# Reading a minibinder interface on a retrotransposon Pol protein

The target is a sequence from the retrovirus-related Pol polyprotein of transposon TNT 1-94, from Triticinae, and may represent a single domain. The site is helical and mixes hydrophobic side chains with polar and charged ones.

Target sequence: MALRSKLDDIKKLDSSAITYFNKIKVLADTLTSIGRPLSDEEFASYVIKGLDAEYDNLAEAVHNAKPPLPPHELFSRLLFTEQRIEA

Starting binder, 90 residues: MSIEELFEKVRKKLERLIKELEKYLDDKELLEIYQQLKVYQKALKDLEKKSKNEGNEEEIESILKFIFELLEKIEKEAKEKIKKYKKKKK

Modelled complex:
């Protein structure tokens, strides 16, 4: 319960994608350790929820992915998108 | 292991993988892995710069361990794809 509330509150804002992703991953790993693992779809939803409008194309791609993107692929895409925005 | 040693460990593994993959960029899958690793390399460099100013050591350690685990998985997948590539080129 409290862990999912924490997940809802995490926003990337001006932090790096790598730091942001890790904050969510740590909470997701904690959920797994107590027997309540997130599905890939749920994990991706938390990652996308904390992103601003510059990531809308990524969010759309994640929403349409079949099957849902696993965390490592989402990580790569998030980093790639951040670096394109910064360019 | 210190934060600095972890950075060096992750950096060296990234550099080795990138250098190895430079030989196989005509294969689509290996090119994609190469591009992933270049993205990780830039992110790691940026993380290191920020950590010098101020950073939560526990958070940075967590990130570095996660990246290293991903690189081990990527290395295994890359080696399998390189082996497949070499069989096709014979």
């Amino acid at each position: 319960m409290a862990l999912r509330s924490k997940l809802d509150d995490i926003k990337k804002l001006d932090s790096s994608a790598i730091t942001y992703f890790n904050k969510i991953k740590v909470l997701a790993d904690t959920l797994t350790s107590i027997g309540r693992p997130l599905s890939d779809e749920e994990f991706a939803s938390y990652v996308i929820k904390g992103l601003d409008a510059e990531y809308d194309n990524l969010a759309e791609a994640v929403h349409n992915a079949k099957p849902p993107l696993p965390p490592h692929e989402l990580f790569s895409r998030l980093l790639f998108t951040e670096q394109r925005i910064e360019a | 292991m210190s934060i600095e040693e972890l950075f060096e460990k992750v950096r060296k593994k990234l550099e080795r993988l990138i250098k190895e993959l430079e030989k196989y960029l005509d294969d689509k899958e290996l090119l994609e892995i190469y591009q992933q690793l270049k993205v990780y390399q830039k992110a790691l460099k940026d993380l290191e710069k920020k950590s010098k100013n101020e950073g939560n050591e526990e958070e940075i350690e967590s990130i570095l361990k996660f990246i290293f685990e991903l690189l081990e998985k990527i290395e295994k997948e890359a080696k399998e794809k390189i082996k497949k590539y070499k069989k096709k080129k014979k």

The binder's second helix lies mainly against target F75, S76, L79, F80 and Q83, while its third meets I18, F21, N22, K25, H72 and F75. All structures and outcomes here are computed predictions, not measurements. Each trial makes one swap in the baseline, the best binder so far.

## 1. I63E

Problem: Say what I63E does to the interaction with the target.

Solution: It is predicted to loosen it. Binder I63, on the third helix, packs against target I18 and N22. Glutamate keeps both contacts and hydrogen bonds to T19, while binder K50 and E69 gain polar partners. The cost of placing a charge beside hydrophobic I18 may outweigh these gains. The starting design remains the baseline.

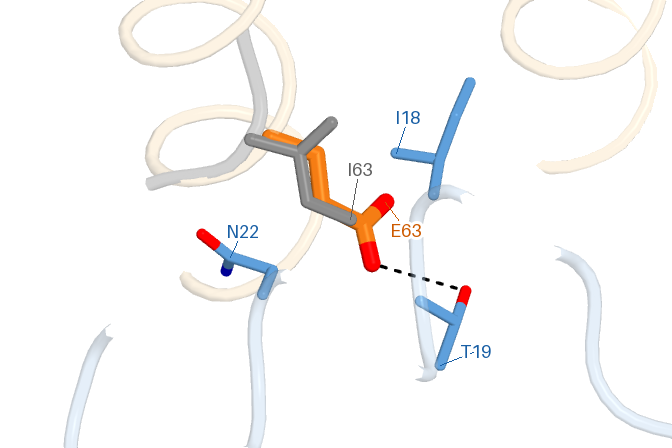
I63E near target I18, T19 and N22, with the old side chain gray, the new one orange and target residues blue. Throughout, dashed lines are the polar contacts of just the one model drawn; the description keeps to bonds found in a majority of the models.

## 2. F66I

Problem: What happens to binding in the F66I variant?

Solution: Predicted binding goes up sharply. On the third helix, F66 lies against target F21, K25 and F75, whereas the smaller isoleucine meets N22 and K25. Binder E69 gains a salt bridge to K25, and binder Y40 moves its hydrogen bond from target S76 to the H72 backbone. Perhaps the rigid ring keeps the helices from settling. F66I joins the baseline.

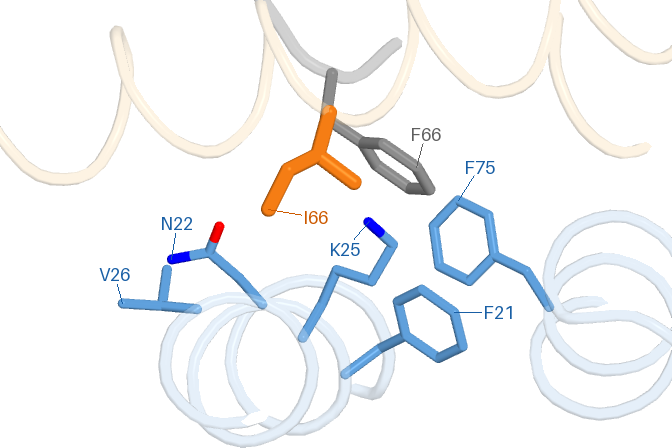
F66I among target F21, N22, K25 and F75.

## 3. I63L

Problem: Does the I63L variant lose affinity for the target?

Solution: Yes, a large loss is predicted. Leucine touches target I18 and N22 just as isoleucine does, although binder I67 loses target F75. The contacts hardly explain so large a drop, but leucine branches farther from the backbone and may fit the space poorly. I63 stays.

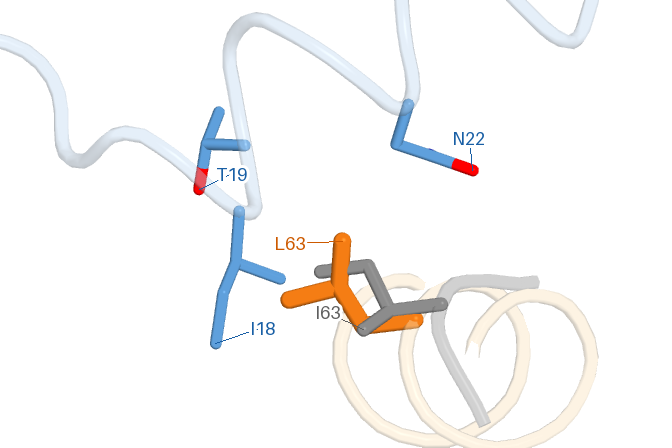
I63L beside target I18, T19 and N22.

## 4. I66M

Problem: Say what I66M does to the interaction.

Solution: In the model, it tightens it. Methionine keeps isoleucine's contacts with target N22 and K25 and also reaches F21 and F75, though binder L70 loses F21. A flexible chain plausibly reaches these aromatic residues without the crowding of a ring. The baseline now carries M66.

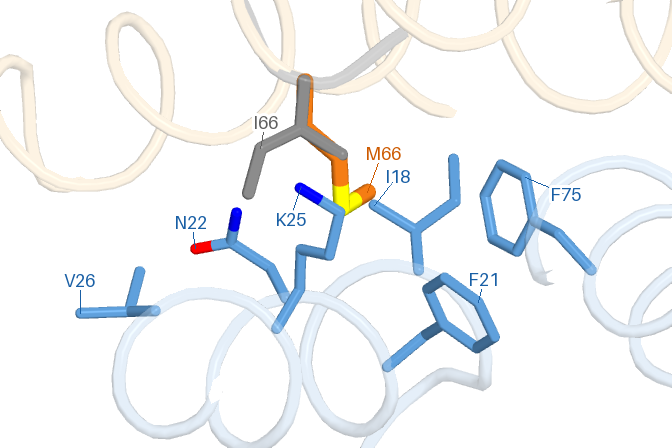
I66M with target F21, N22, K25 and F75.

## 5. L70I

Problem: What happens to binding with L70I?

Solution: It is expected to go down. Binder L70, on the third helix, rests on target P71, H72 and F75. Isoleucine loses P71, and binder Y40 and I74 lose their contacts with H72, despite gains along the second helix. Branching next to the backbone seems to suit this spot poorly. L70 is kept.

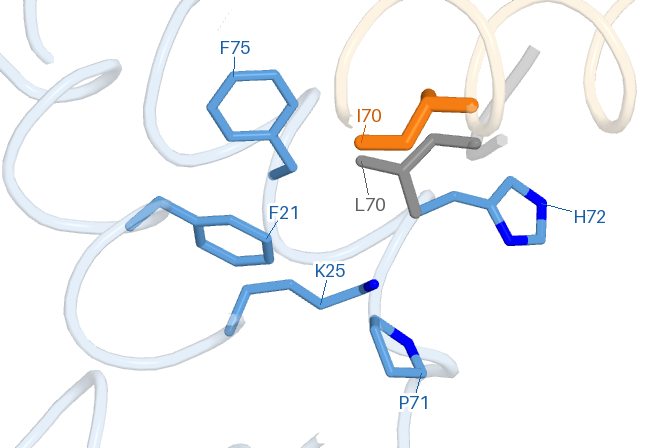
L70I facing target P71, H72 and F75.

## 6. Q36A

Problem: Does the Q36A variant lose affinity?

Solution: No, predicted affinity is preserved. Binder Q36, on the second helix, leans on target S76, which alanine only grazes. That contact apparently contributes little. With no clear gain, the baseline is unchanged.

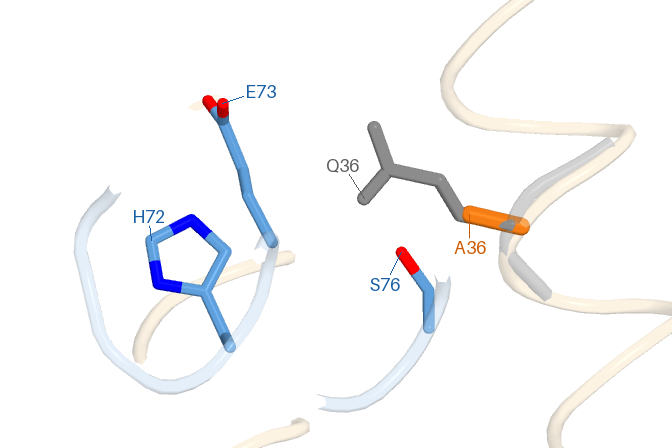
Q36A near target H72, E73 and S76.

## 7. E77D

Problem: Say what E77D does to the interaction.

Solution: Nothing notable; the modelled interaction holds. At this third-helix position, both acids hydrogen bond to target H72. The shorter aspartate also sits near the like charge of target E73, with no evident penalty. The baseline keeps E77.

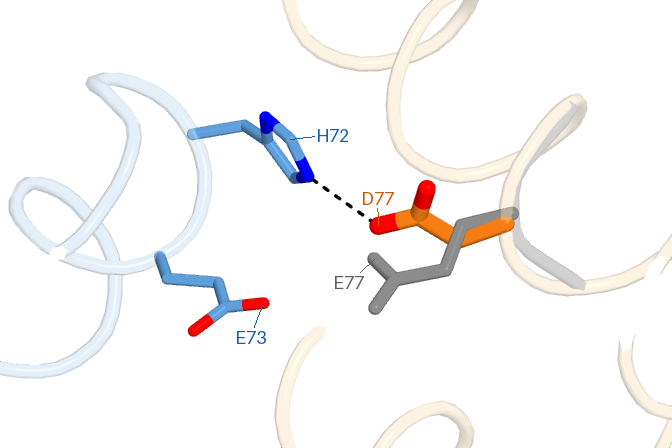
E77D alongside target H72 and E73.

## 8. V39T

Problem: What happens to binding in the V39T variant?

Solution: It is predicted to stay put. Binder V39, on the second helix, contacts target S76, L79 and F80, with a backbone hydrogen bond to Q83. Threonine retains all but S76, probably because it closely matches valine's shape. The swap is not carried forward.

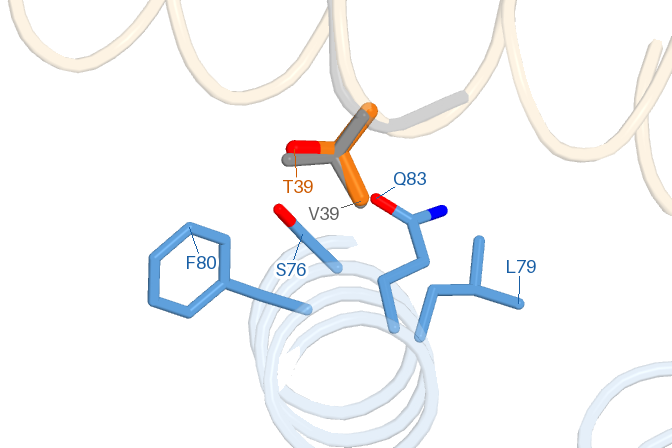
V39T against target S76, L79, F80 and Q83.

## 9. A43R

Problem: Does A43R cost the binder affinity?

Solution: Yes, the prediction is a loss. Binder A43, on the second helix, sits against target L79. Arginine gives that up, touching I18 and forming salt bridges with E82 and E86. Binder V39 and Y40 lose their hydrogen bonds to Q83 and H72, though they gain other contacts. The long side chain may disturb the helix's seating more than its salt bridges repay. A43 remains.

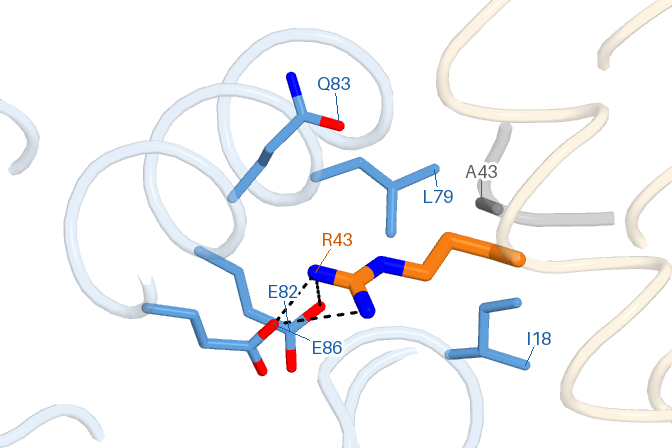
A43R with target I18, L79, E82 and E86.

## 10. E59F

Problem: Say what E59F does to the interaction.

Solution: It loosens the predicted interaction greatly. Binder E59, on the third helix, only brushes target T19, N22 and K23. Phenylalanine packs on T19, but binder L47 loses I18 and binder V39 loses its hydrogen bond to Q83. A bulky ring on this polar edge may push the binder out of place. The baseline stands.

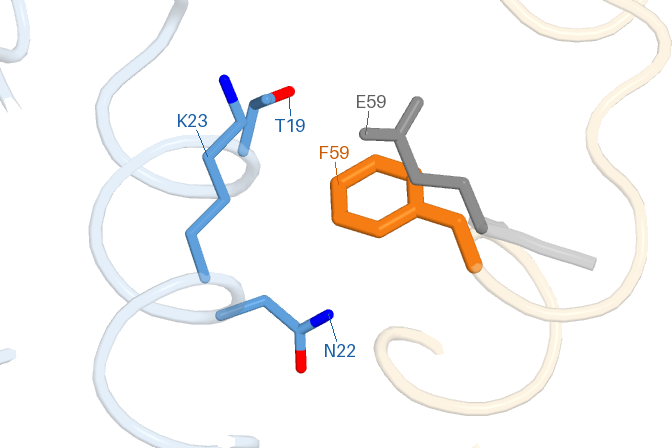
E59F near target T19, N22 and K23.

## 11. L70Q

Problem: What happens to binding with L70Q?

Solution: Computed binding falls steeply. Glutamine still touches target H72 and F75 and adds a hydrogen bond to the H72 backbone. However, it loses leucine's contact with P71, and binder L47 leaves I18. A polar amide is probably a poor substitute for hydrocarbon beside F75. L70 stays.

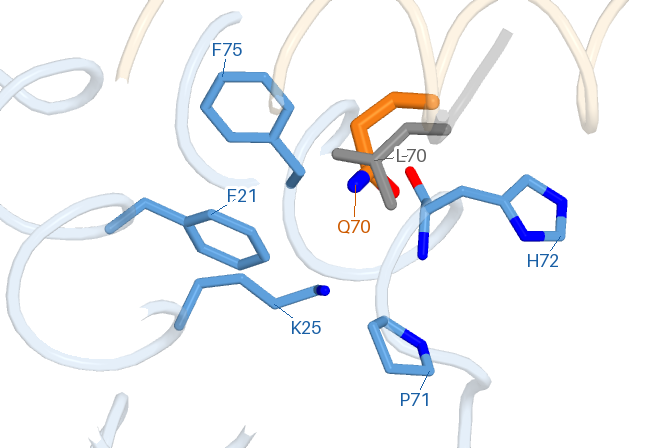
L70Q beside target P71, H72 and F75.

## 12. I63W

Problem: Does the I63W variant lose affinity?

Solution: Yes, it is predicted to lose a great deal. Isoleucine sits against target I18 and N22, but with tryptophan the binder cannot be placed reliably, so its contacts are uncertain. The large ring system may simply not fit. I63 is retained.

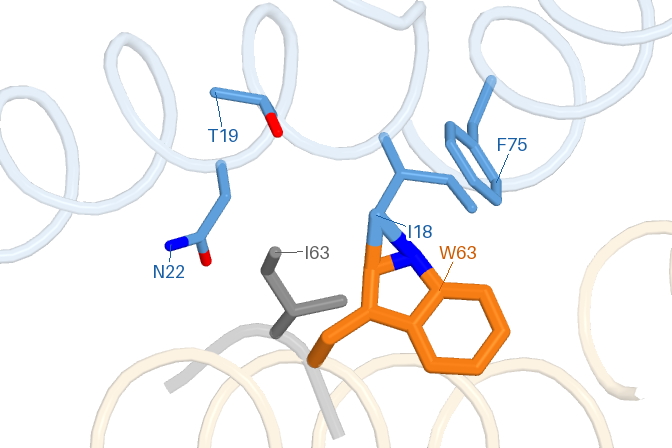
I63W in the vicinity of target I18, T19, N22 and F75.

## 13. L70F

Problem: Say what L70F does to the interaction.

Solution: The interaction is expected to hold. Phenylalanine preserves leucine's contacts with target P71, H72 and F75 and extends to F21 and K25, while binder Q36 and Y40 gain hydrogen bonds to S76. There seems to be room for a larger hydrophobic group, but the added contacts bring no clear benefit. The baseline keeps leucine.

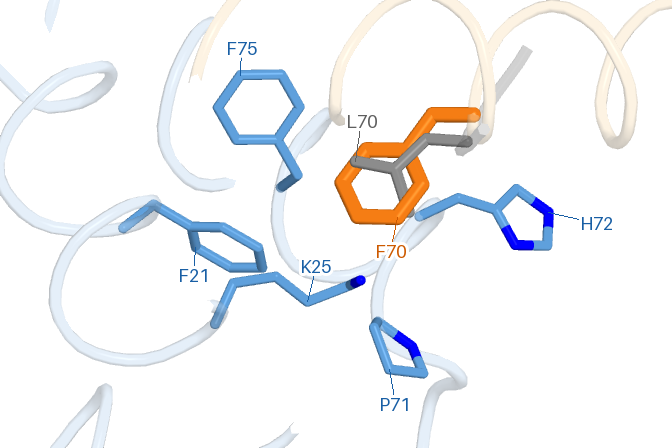
L70F among target F21, K25, P71, H72 and F75.

## 14. M66T

Problem: What happens to binding in the M66T variant?

Solution: In the prediction, it stays about level. Threonine gives up methionine's contacts with target F21 and F75, keeps K25 and hydrogen bonds to N22. Binder L70 picks up F21, while binder V39 loses its bond to Q83. The new bond and the neighbor's packing may compensate, so reaching the aromatic residues from position 66 appears optional. M66 remains.

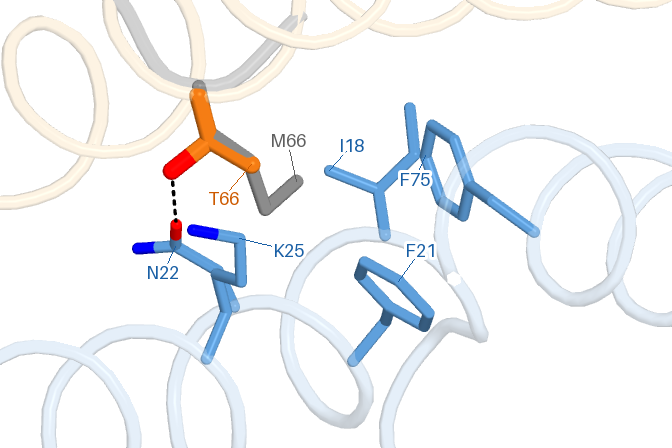
M66T with target F21, N22, K25 and F75.

## 15. L70T

Problem: Does the L70T variant lose affinity?

Solution: Yes, modelled affinity drops. Threonine keeps target H72 and F75 but misses P71. Binder Y40 trades its hydrogen bond to H72 for bonds to S76, and binder L47 loses I18. Every weaker variant at position 70 lacks the P71 contact, suggesting that hydrophobic reach toward it matters. The baseline is unchanged.

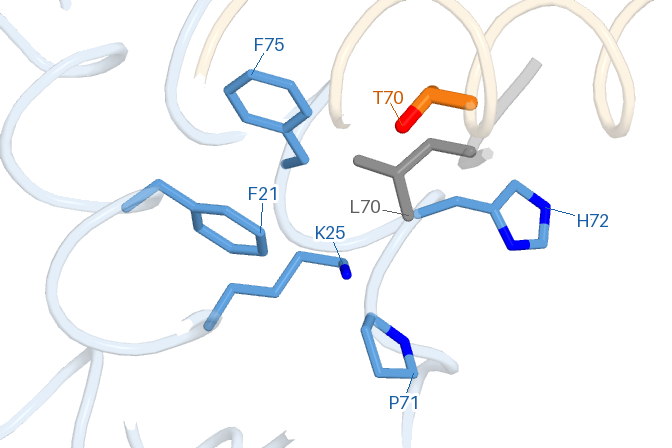
L70T facing target P71, H72 and F75.

## 16. S62R

Problem: Say what S62R does to the interaction.

Solution: It is predicted to weaken it. Binder S62, on the third helix, hydrogen bonds to target N22 through side chain and backbone. Arginine makes only glancing contact with N22, and binder L47 loses I18. A short polar group probably allows the close approach these bonds need. S62 is kept.

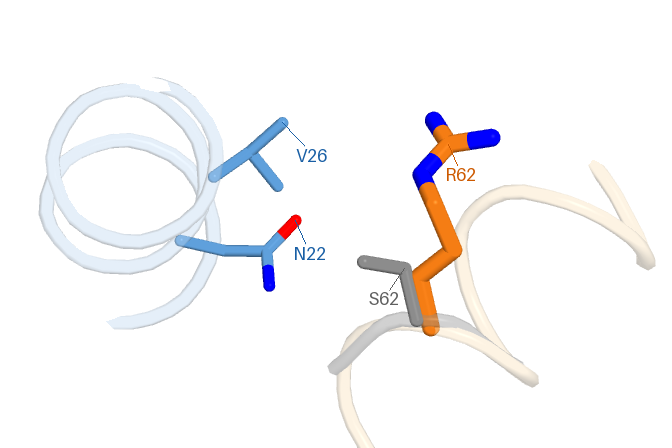
S62R near target N22 and V26.

## 17. I67R

Problem: What happens to binding with I67R?

Solution: Expected binding goes down sharply. Binder I67, on the third helix, lies against target I18 and F75. With arginine, the binder adopts a different pose, in which the new residue hydrogen bonds to N22 and forms a salt bridge with D29. The original hydrophobic spot probably cannot accommodate a long, charged group. I67 stays.

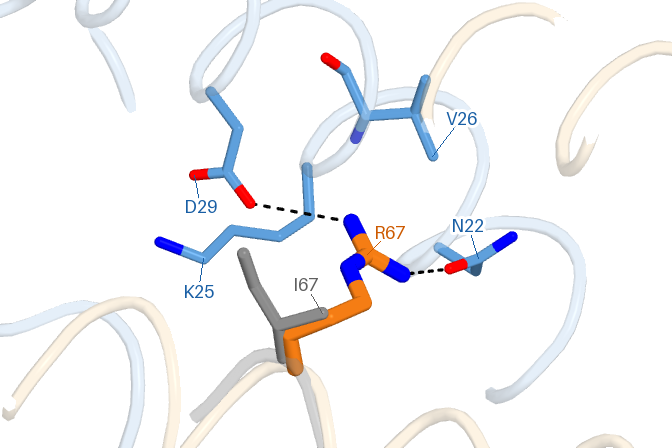
I67R with target N22, K25 and D29, showing the old binder laid onto the new pose.

## 18. I63S

Problem: Does the I63S variant lose affinity?

Solution: No, computed affinity is about the same. Serine scarcely reaches target I18 and N22, which isoleucine packs against, and binder Y40 gains L79. Since glutamate, leucine and tryptophan all fare worse, avoiding a misfit here seems more important than filling the space. The baseline keeps I63.

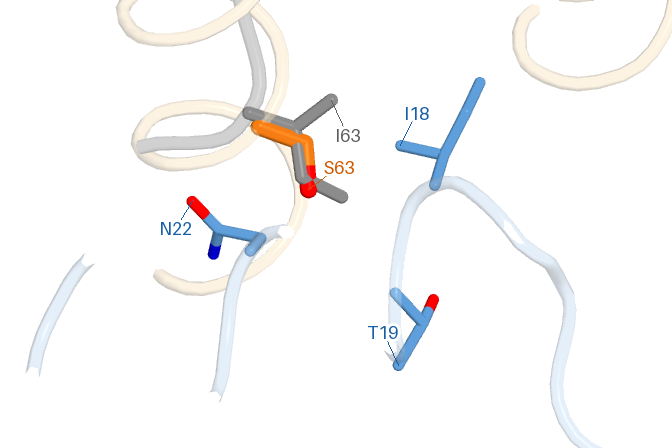
I63S beside target I18, T19 and N22.

## The resulting design

The best design is the one from trial 4. It differs from the start only by F66M, reached through isoleucine, and its confidently modelled interface is predicted to bind far better.

Final binder: MSIEELFEKVRKKLERLIKELEKYLDDKELLEIYQQLKVYQKALKDLEKKSKNEGNEEEIESILKMIFELLEKIEKEAKEKIKKYKKKKK

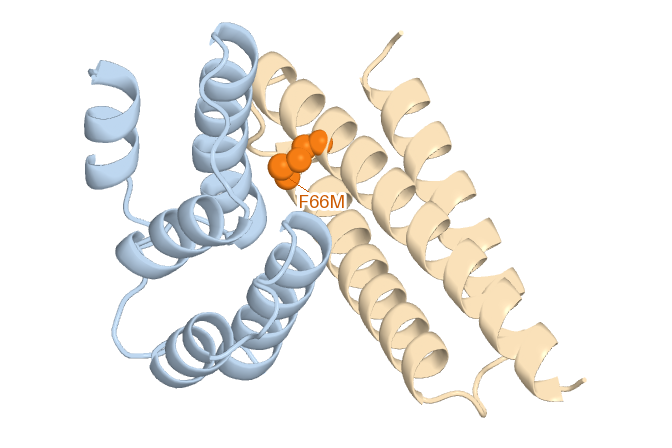
The whole final complex, with the target pale blue, the binder pale orange and the side chain that differs from the start shown as orange spheres.

## What this target wants

The predictions favor hydrophobic packing from the binder's third helix: isoleucine at 67 against target I18 and F75, and leucine or phenylalanine at 70 against P71, H72 and F75. At binder position 66, they favor methionine or threonine over isoleucine, and all of these over phenylalanine. Position 63 accepts isoleucine or serine, and serine at 62 supplies hydrogen bonds to target N22.

On the second helix, they favor alanine over arginine at 43, beside target L79, and accept valine or threonine at 39. Binder Q36 can shrink to alanine, just as E77 on the third helix can shrink to aspartate. Binder Y40, L47 and E69 also contact the target, but are never swapped themselves.

The predictions disfavor arginine at binder positions 43, 62 and 67, phenylalanine at 59, glutamate, leucine or tryptophan at 63, and isoleucine, threonine or glutamine at 70. Overall, they favor side chains that fit the available space over those that add a hydrogen bond or salt bridge at the expense of that fit.